# Mutating a minibinder against a bacterial transcriptional accessory protein

Target sequence: MAFPLDPRDKIETFEFDPRVKTPEDLVTGMELPGIVTNITNFGAFVDIGVHQDGLVHISQLAYRFVKDPNEVVKLHQHVRVKVLEVDRRRHRISLTMKF

Starting minibinder: NPPDFSGPVHLVLIEAKKPLTMRSVEEIIRKVKELAGGRVSITVMGYTVNLVFILDDGRIIEILVKLRERQVYVLSNMKEEDHDRVVEALERLL

Predicted complex (target, then binder):
């Protein structure tokens, strides 16, 4: 760090859950930290540290009707998600933010 | 028909065998239009390309191409058999 921080500056850190490294480590019901990597019309992609993004479907973003995922999440946002389903044959990880 | 995002969403990740480039994106667009038709919107953000196909019946195919990761995510609210047909064609291409 090249100069002292302003006391109004905010330091936020993020770490993936060390329990998981690949999709094979995932178990339905796991609660994991993640980072939003893309926002789509169907929901939000979230990196949970397993080298494959999961999808939080738009219906799983909040306990209310969400018309536009940008109302709830932003790109690069740190989130907590729960694993709903892992389909290894289709390489699909389904996540929820409703818990 | 206007775009309709409702209904079950199918998602498959394709891991490409070779490096992905903008030519790969061009080939993906051509193949999907051949199989499913529709109009495409293209958004490029760094090394990620998002393709949104709005089909004539209002159904949606969304393809997220992560160039550096060699990953192609295929999302759609088409019938599962139609979704699988698109995925299989892209798997042969990639």

All structures and changes in binding described here came from computer predictions, not laboratory measurements.

## Step 1: p.Leu64His, p.Leu75Trp, p.Glu80Tyr

Together, these mutations sharply reduced predicted binding, leaving no reliable binding arrangement. The binder's strand residues Leu64 and Leu75 had both rested against target Phe45, while its helical Glu80 paired with target Arg90. Added polarity, crowding or the missing charge could each have contributed.

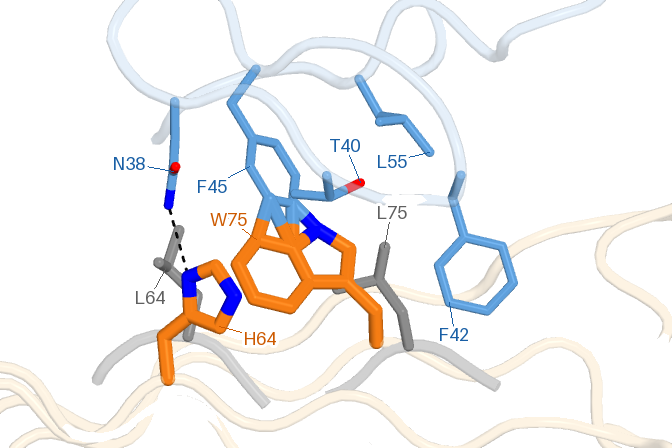
Binder p.Leu75Trp and p.Leu64His near target Asn38, Phe42 and Phe45, with old side chains gray, new ones orange and target residues blue. Here and below, any dashes link polar atoms that lie close in one sampled model; only those that persist from model to model count as bonds in the text.

## Step 2: p.Leu11Ala, p.Leu75Ile, p.Asp84Val

The modelled interface deteriorated badly. In the binder's first strand, Leu11 had nestled against target Phe45, Leu55 and Arg92, whereas alanine only grazed the surface. Valine could not keep helical Asp84's salt bridge to target Arg90. Binder Ile75 still met both target phenylalanines, making it a less obvious suspect.

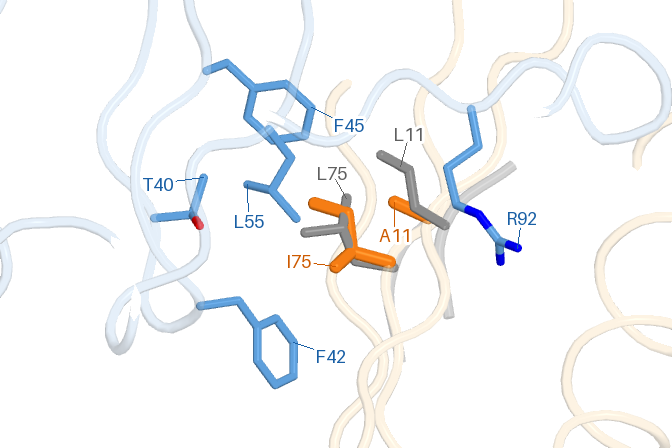
Binder p.Leu75Ile and p.Leu11Ala near target Phe42, Phe45, Leu55 and Arg92.

## Step 3: p.Ile60Val

Predicted binding improved, and this design became the baseline. Position 60, in the binder's fourth strand, touched target Phe42 both before and after losing a methylene group, so the contacts did not explain the gain.

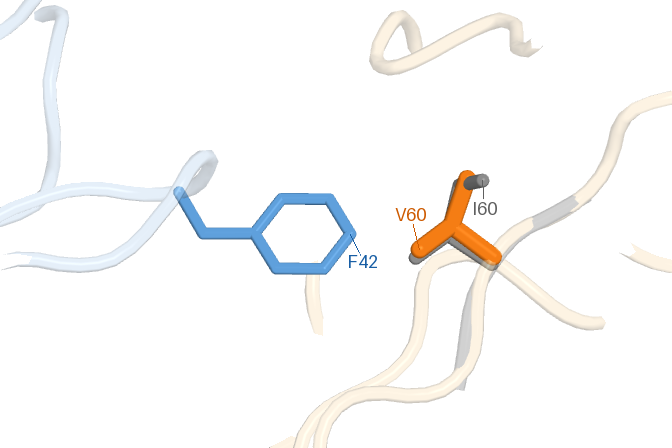
Binder p.Ile60Val beside target Phe42.

## Step 4: p.Phe5Leu, p.Leu13Glu, p.Val60Pro, p.Tyr73Lys

This combination scored far below the baseline and could not be docked with confidence. Charges replaced binder Leu13, which had adjoined target Gln52 and His91, and Tyr73, which had met target Phe45 and Asp53. Proline may also have distorted the fourth strand, but no cause was isolated.

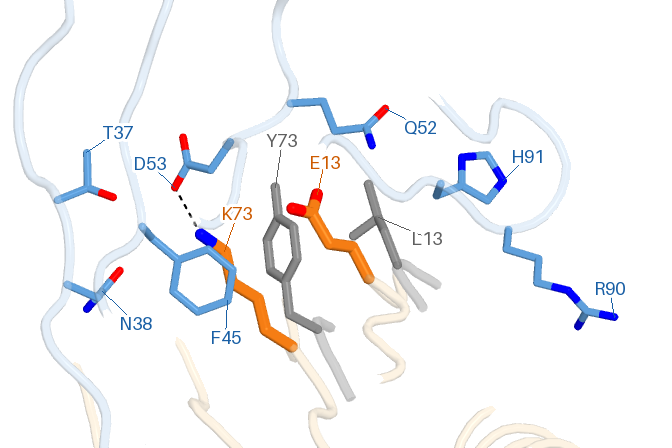
Binder p.Leu13Glu and p.Tyr73Lys near target Phe45, Gln52, Asp53 and His91.

## Step 5: p.Leu11Ala

Alone, this mutation was predicted to weaken binding greatly. Binder Ala11 kept contact with target Arg92 but lost Phe45 and Leu55, and binder Glu62 lost hydrogen bonds to target Thr40 and Asn41. A methyl group was probably too small to cover this hydrophobic patch.

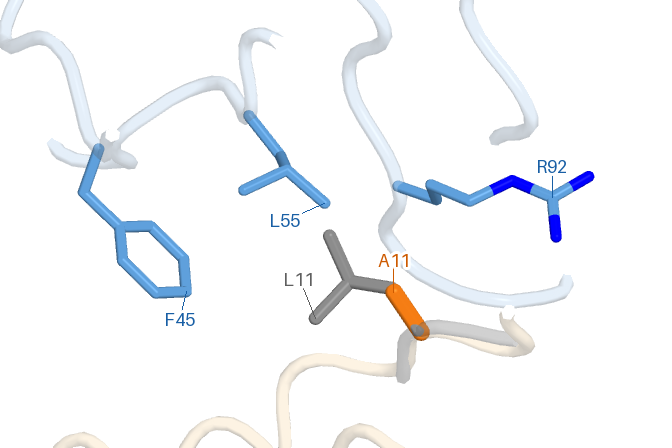
Binder p.Leu11Ala facing target Phe45, Leu55 and Arg92.

## Step 6: p.Phe5His

Predicted binding was reduced. In the binder's N-terminal loop, histidine reached target Asn41 and Phe42 just as phenylalanine had. The partners offered no explanation, though a more polar ring may have suited Phe42 less well.

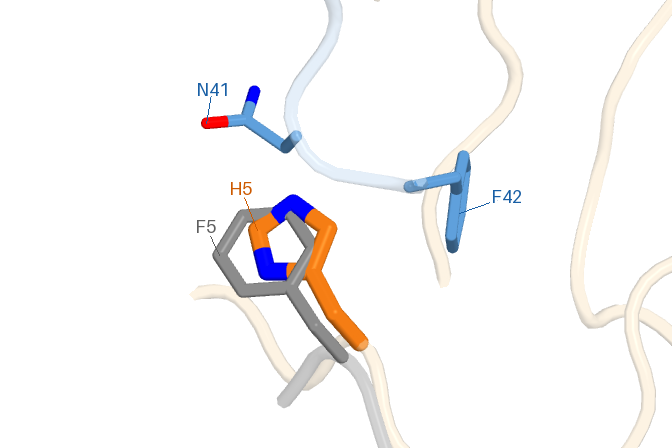
Binder p.Phe5His beside target Asn41 and Phe42.

## Step 7: p.Val12Ala, p.Met45Arg, p.Thr48Val, p.Leu75Met

Predicted binding was essentially unchanged, so the baseline stayed. In the binder's second strand, Arg45 added hydrogen bonds to target Asn38 and the Thr37 backbone. Binder Met75 exchanged target Leu55 for Thr40, while Ala12 largely withdrew from target Arg90. Gains and losses may have cancelled.

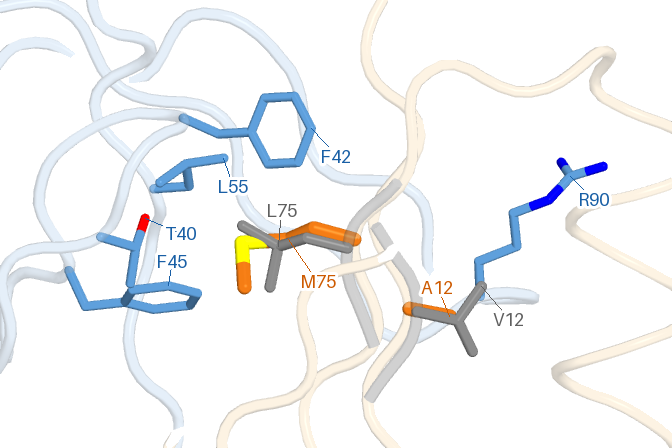
Binder p.Leu75Met and p.Val12Ala near target Thr40, Phe42, Phe45, Leu55 and Arg90.

## Step 8: p.His10Asn, p.Val12Ala, p.Glu15Phe

The modelled interface improved, and all three first-strand mutations joined the baseline. Binder Phe15 lay against target His91, which glutamate had only brushed. Asn10 had no stable partner and Ala12 loosened its contact with target Arg90, while the binder's Phe5 and Gly7 gained backbone hydrogen bonds to target His57. Ring-to-ring contact was a plausible contributor, but was not tested alone.

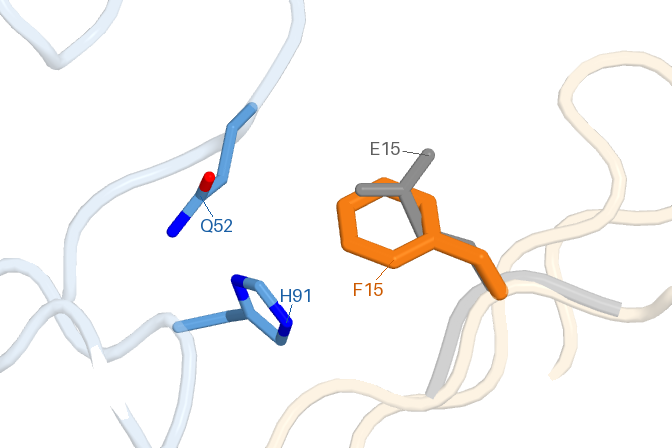
Binder p.Glu15Phe near target Gln52 and His91.

## Step 9: p.Leu64Ala, p.Lys66Ala, p.Tyr73Arg

Predicted binding fell steeply, with no dependable model of the complex. The alanines removed the binder side chains that had met target Asn38 and Phe45 (Leu64) and formed a salt bridge with target Asp53 (Lys66). Arginine on the neighboring strand evidently could not compensate, despite a charge complementary to Asp53.

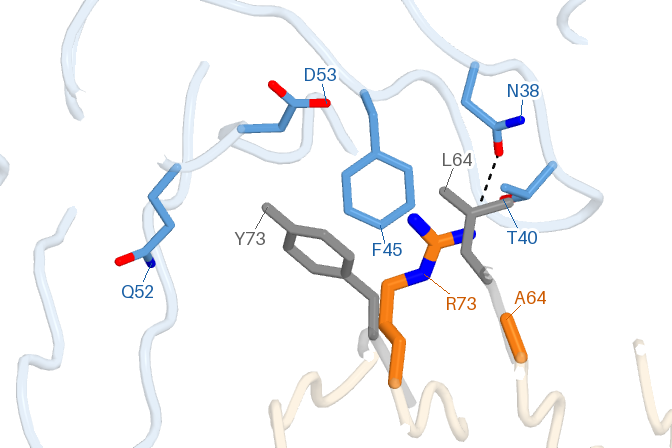
Binder p.Tyr73Arg and p.Leu64Ala near target Asn38, Phe45 and Asp53.

## Step 10: p.Ser6Thr

This loop mutation scored level with the baseline and was not kept. Serine had skimmed target His57, Ile58 and Ser59, while threonine, with its extra methyl, settled against target Ile58 and Phe65. Closer contact brought no clear predicted benefit.

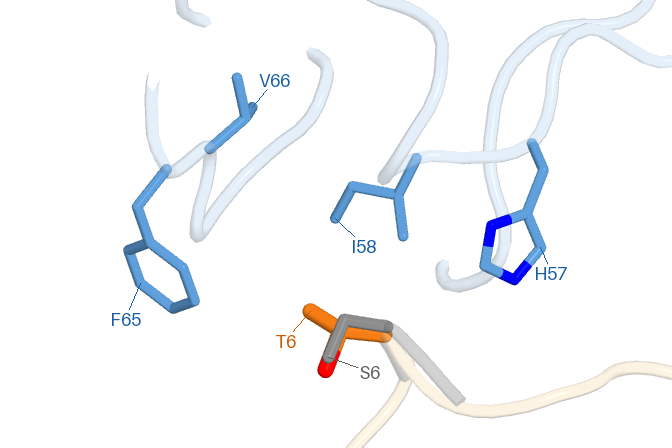
Binder p.Ser6Thr near target His57, Ile58 and Phe65.

## Step 11: p.Tyr73His

The modelled interface deteriorated severely. In the binder's fifth strand, histidine still touched target Phe45 but lost tyrosine's contact with Asp53, including the hydrogen bond to its backbone. Binder Gln71 also lost its bond to the target His51 backbone. Tyrosine's longer reach and hydroxyl probably helped secure this target loop.

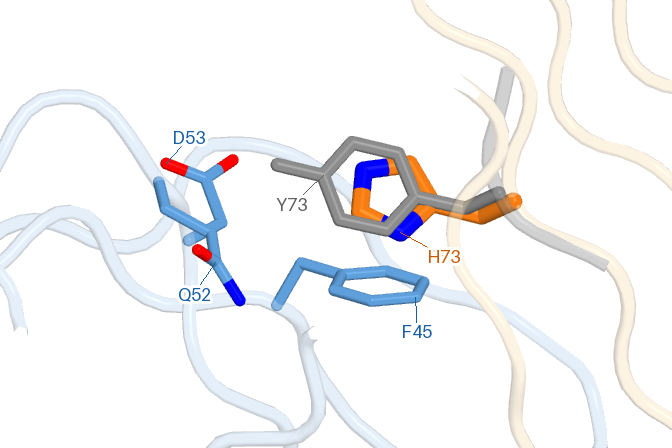
Binder p.Tyr73His near target Phe45, Gln52 and Asp53.

## Step 12: p.Phe5Met, p.Leu11Tyr, p.Phe15Tyr, p.Val60Lys

These mutations were predicted to weaken binding substantially. Binder Tyr11 gained hydrogen bonds with target Asp53 and Arg92, and Tyr15 with target Gln52. However, binder Met5 lost the backbone bond to target His57, and Lys60 hardly reached target Phe42. Burying polar groups may have cost more than the new bonds returned.

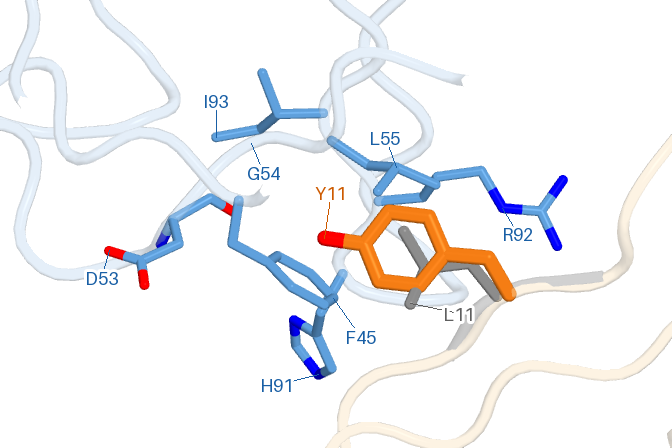
Binder p.Leu11Tyr near target Phe45, Asp53, Leu55 and Arg92.

## Step 13: p.Gln71Gly

Predicted binding was reduced. Glycine removed the fifth-strand side chain that had hydrogen-bonded to the target His51 backbone, and binder Lys66 lost its salt bridge to target Asp53. These polar contacts may have supported each other, although glycine could also have loosened the strand.

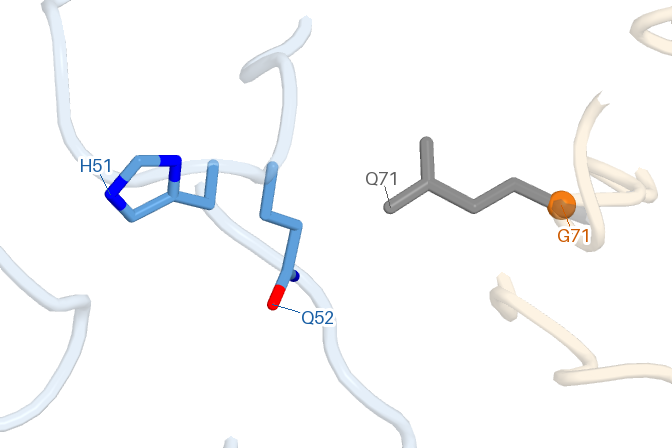
Binder p.Gln71Gly beside target His51 and Gln52.

## Step 14: p.Leu11Ile, p.Asn50Ala, p.Tyr73Glu

The variant scored well below the baseline, and its placement on the target was uncertain. Binder Asn50, in the third strand, had been only marginally involved. Glu73 could have repelled target Asp53, and the branching of Ile11 might have fitted poorly against target Phe45 and Leu55.

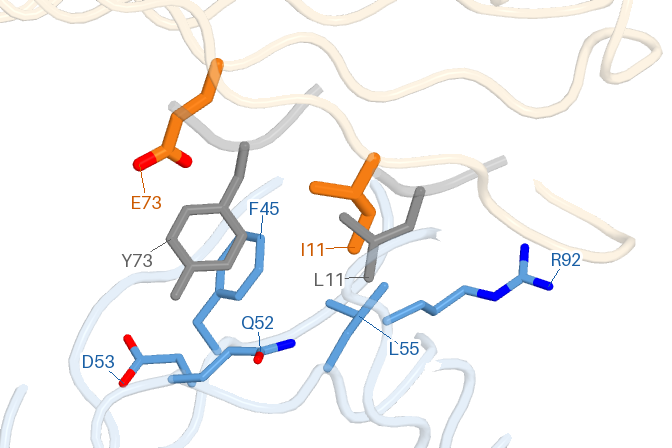
Binder p.Leu11Ile and p.Tyr73Glu near target Phe45, Asp53, Leu55 and Arg92.

## Step 15: p.Met45Arg, p.Thr48Val, p.Asp56Glu, p.Leu75Met

This set was predicted to strengthen binding and became the baseline. Binder Arg45 hydrogen-bonded to target Asn38 and the Thr37 backbone, and met target Leu75 more fully than methionine had. The binder's flexible Met75 spanned target Thr40, Phe42 and Phe45, while Val48 and loop residue Glu56 made little or no contact. Three of these mutations had appeared in step 7 without a net gain, so the altered baseline or Glu56 may have mattered.

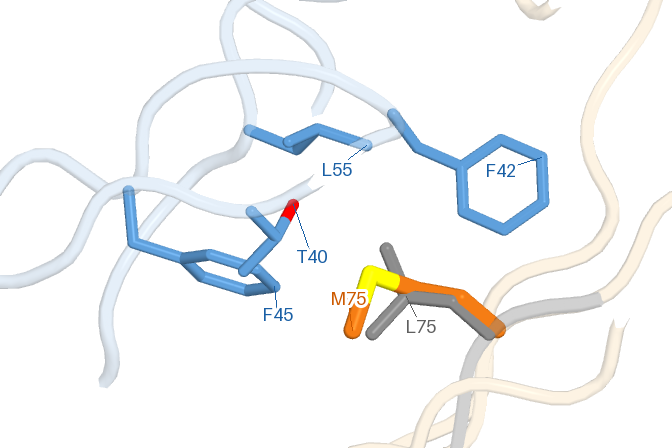
Binder p.Leu75Met near target Thr40, Phe42, Phe45 and Leu55.

## Step 16: p.Phe15Val, p.Val60Pro, p.Glu62Arg

A large drop in predicted binding followed, and no trustworthy complex emerged. Binder Glu62 had hydrogen-bonded to the side chain and backbone of target Asn41, a role arginine was unlikely to copy. Proline in the same strand and removal of the ring facing target His91 were other possible causes.

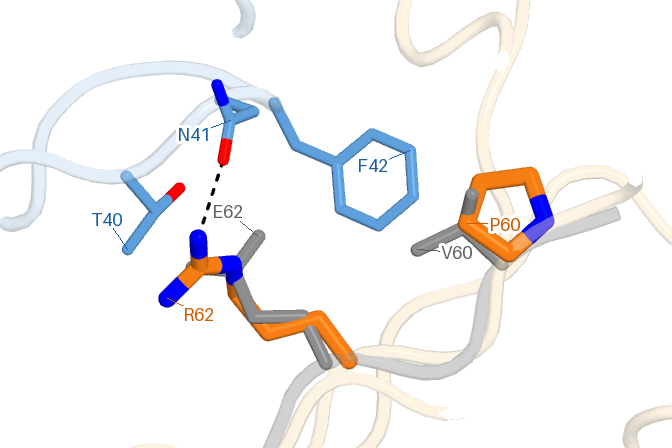
Binder p.Glu62Arg and p.Val60Pro near target Thr40, Asn41 and Phe42.

## Step 17: p.Pro2Glu, p.Leu11Trp, p.Val60Ile

Predicted binding held steady, and the baseline was retained. Binder Trp11 kept leucine's partners, reached target Ile93 and added a backbone hydrogen bond with target Arg92, suggesting room for a large hydrophobic group. Near the binder's N-terminus, Glu2 paired with target Lys67. Reversing step 3 may have offset any benefit.

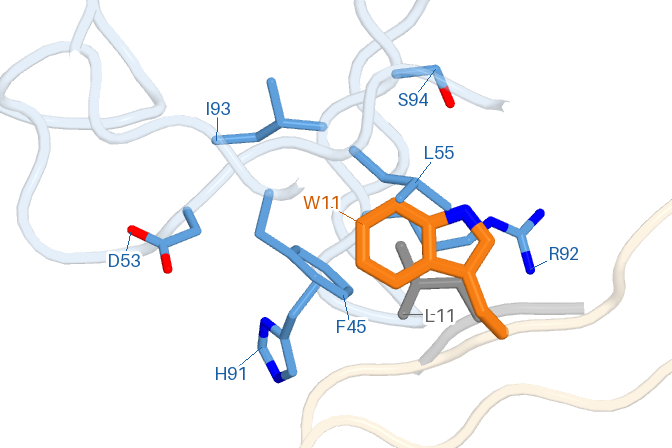
Binder p.Leu11Trp near target Phe45, Leu55, Arg92 and Ile93.

## Step 18: p.Leu11Arg, p.Tyr73Phe, p.Ser76Lys

The modelled interface deteriorated drastically, leaving the binder's position unresolved. Binder Arg11 put a positive charge where leucine had met target Leu55 and Arg92, and Phe73 lacked the hydroxyl for bonding to the target Asp53 backbone. Binder Ser76 had only skirted target Phe42. The individual effects could not be separated.

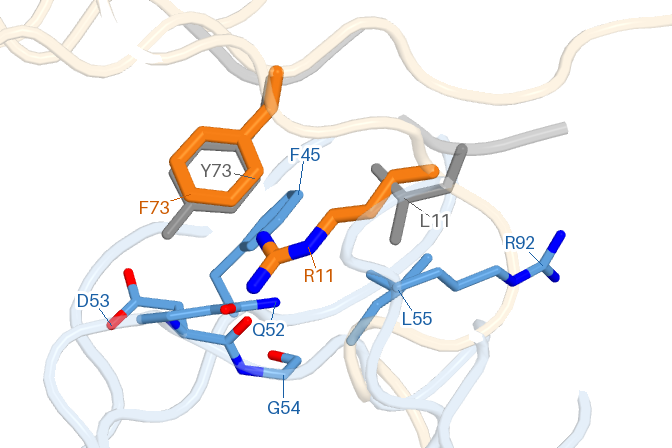
Binder p.Leu11Arg and p.Tyr73Phe, overlaid on the earlier design's pose, near target Phe45, Asp53, Leu55 and Arg92.

## Step 19: p.Phe5Leu, p.Ala12Val, p.Arg45Glu

These mutations scored about the same as the baseline and were not adopted. Binder Leu5 lost target Asn41 but kept Phe42 and the backbone bond to His57, and Val12 regained target Arg90. Binder Glu45 gave up arginine's hydrogen bonds, suggesting that they were dispensable in this combination.

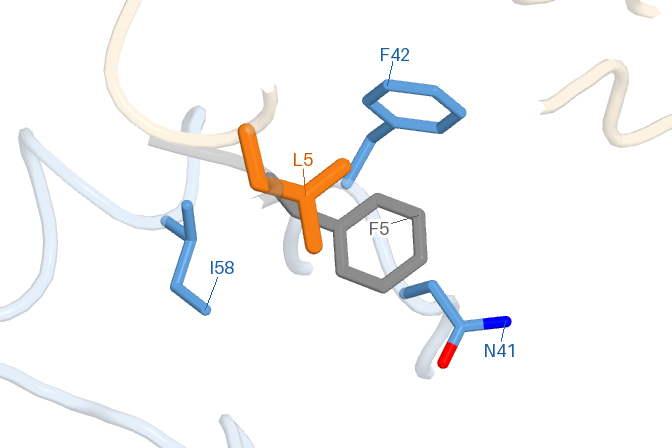
Binder p.Phe5Leu near target Asn41, Phe42 and Ile58.

## The final design and the target's preferences

The best design came from step 15 and scored far above the start, with a confidently modelled interface. It carried p.His10Asn, p.Val12Ala, p.Glu15Phe, p.Met45Arg, p.Thr48Val, p.Asp56Glu, p.Ile60Val and p.Leu75Met.

Final minibinder: NPPDFSGPVNLALIFAKKPLTMRSVEEIIRKVKELAGGRVSITVRGYVVNLVFILEDGRVIEILVKLRERQVYVMSNMKEEDHDRVVEALERLL

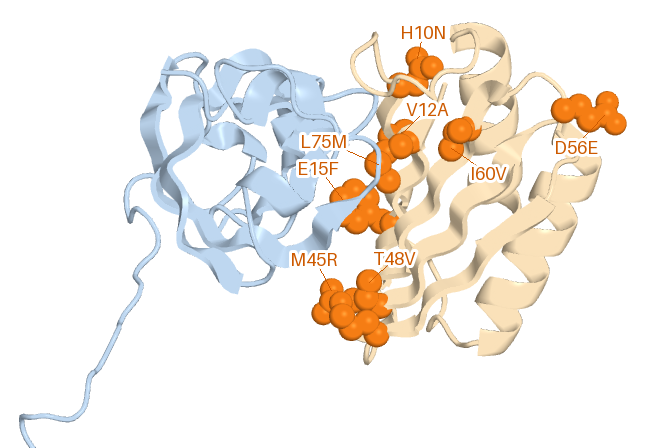
The final complex, with the target pale blue, the binder pale orange and side chains that differ from the start as orange spheres.

The predictions favored hydrophobic cover over target Phe42, Phe45 and Leu55. On the binder, that meant a sizeable nonpolar residue at 11, phenylalanine or possibly leucine at 5, valine at 60, leucine at 64, and methionine or leucine at 75.

Around that patch, they favored binder Tyr73 and Gln71 bonding to the backbone of target Asp53 and His51, respectively. Binder Glu62 against target Asn41, Lys66 against Asp53, Leu13 and Phe15 against His91, and acidic residues at 80 and 84 against Arg90 completed the modelled interface, though none was tested alone.

The clearest changes to avoid in the binder were alanine at 11, histidine at 5 or 73, and glycine at 71. Strand prolines and new charges at 11, 60 or 73 were also suspect, but appeared only in combinations. Overall, the predictions favored preserving the hydrophobic center and its polar anchors over simply adding contacts.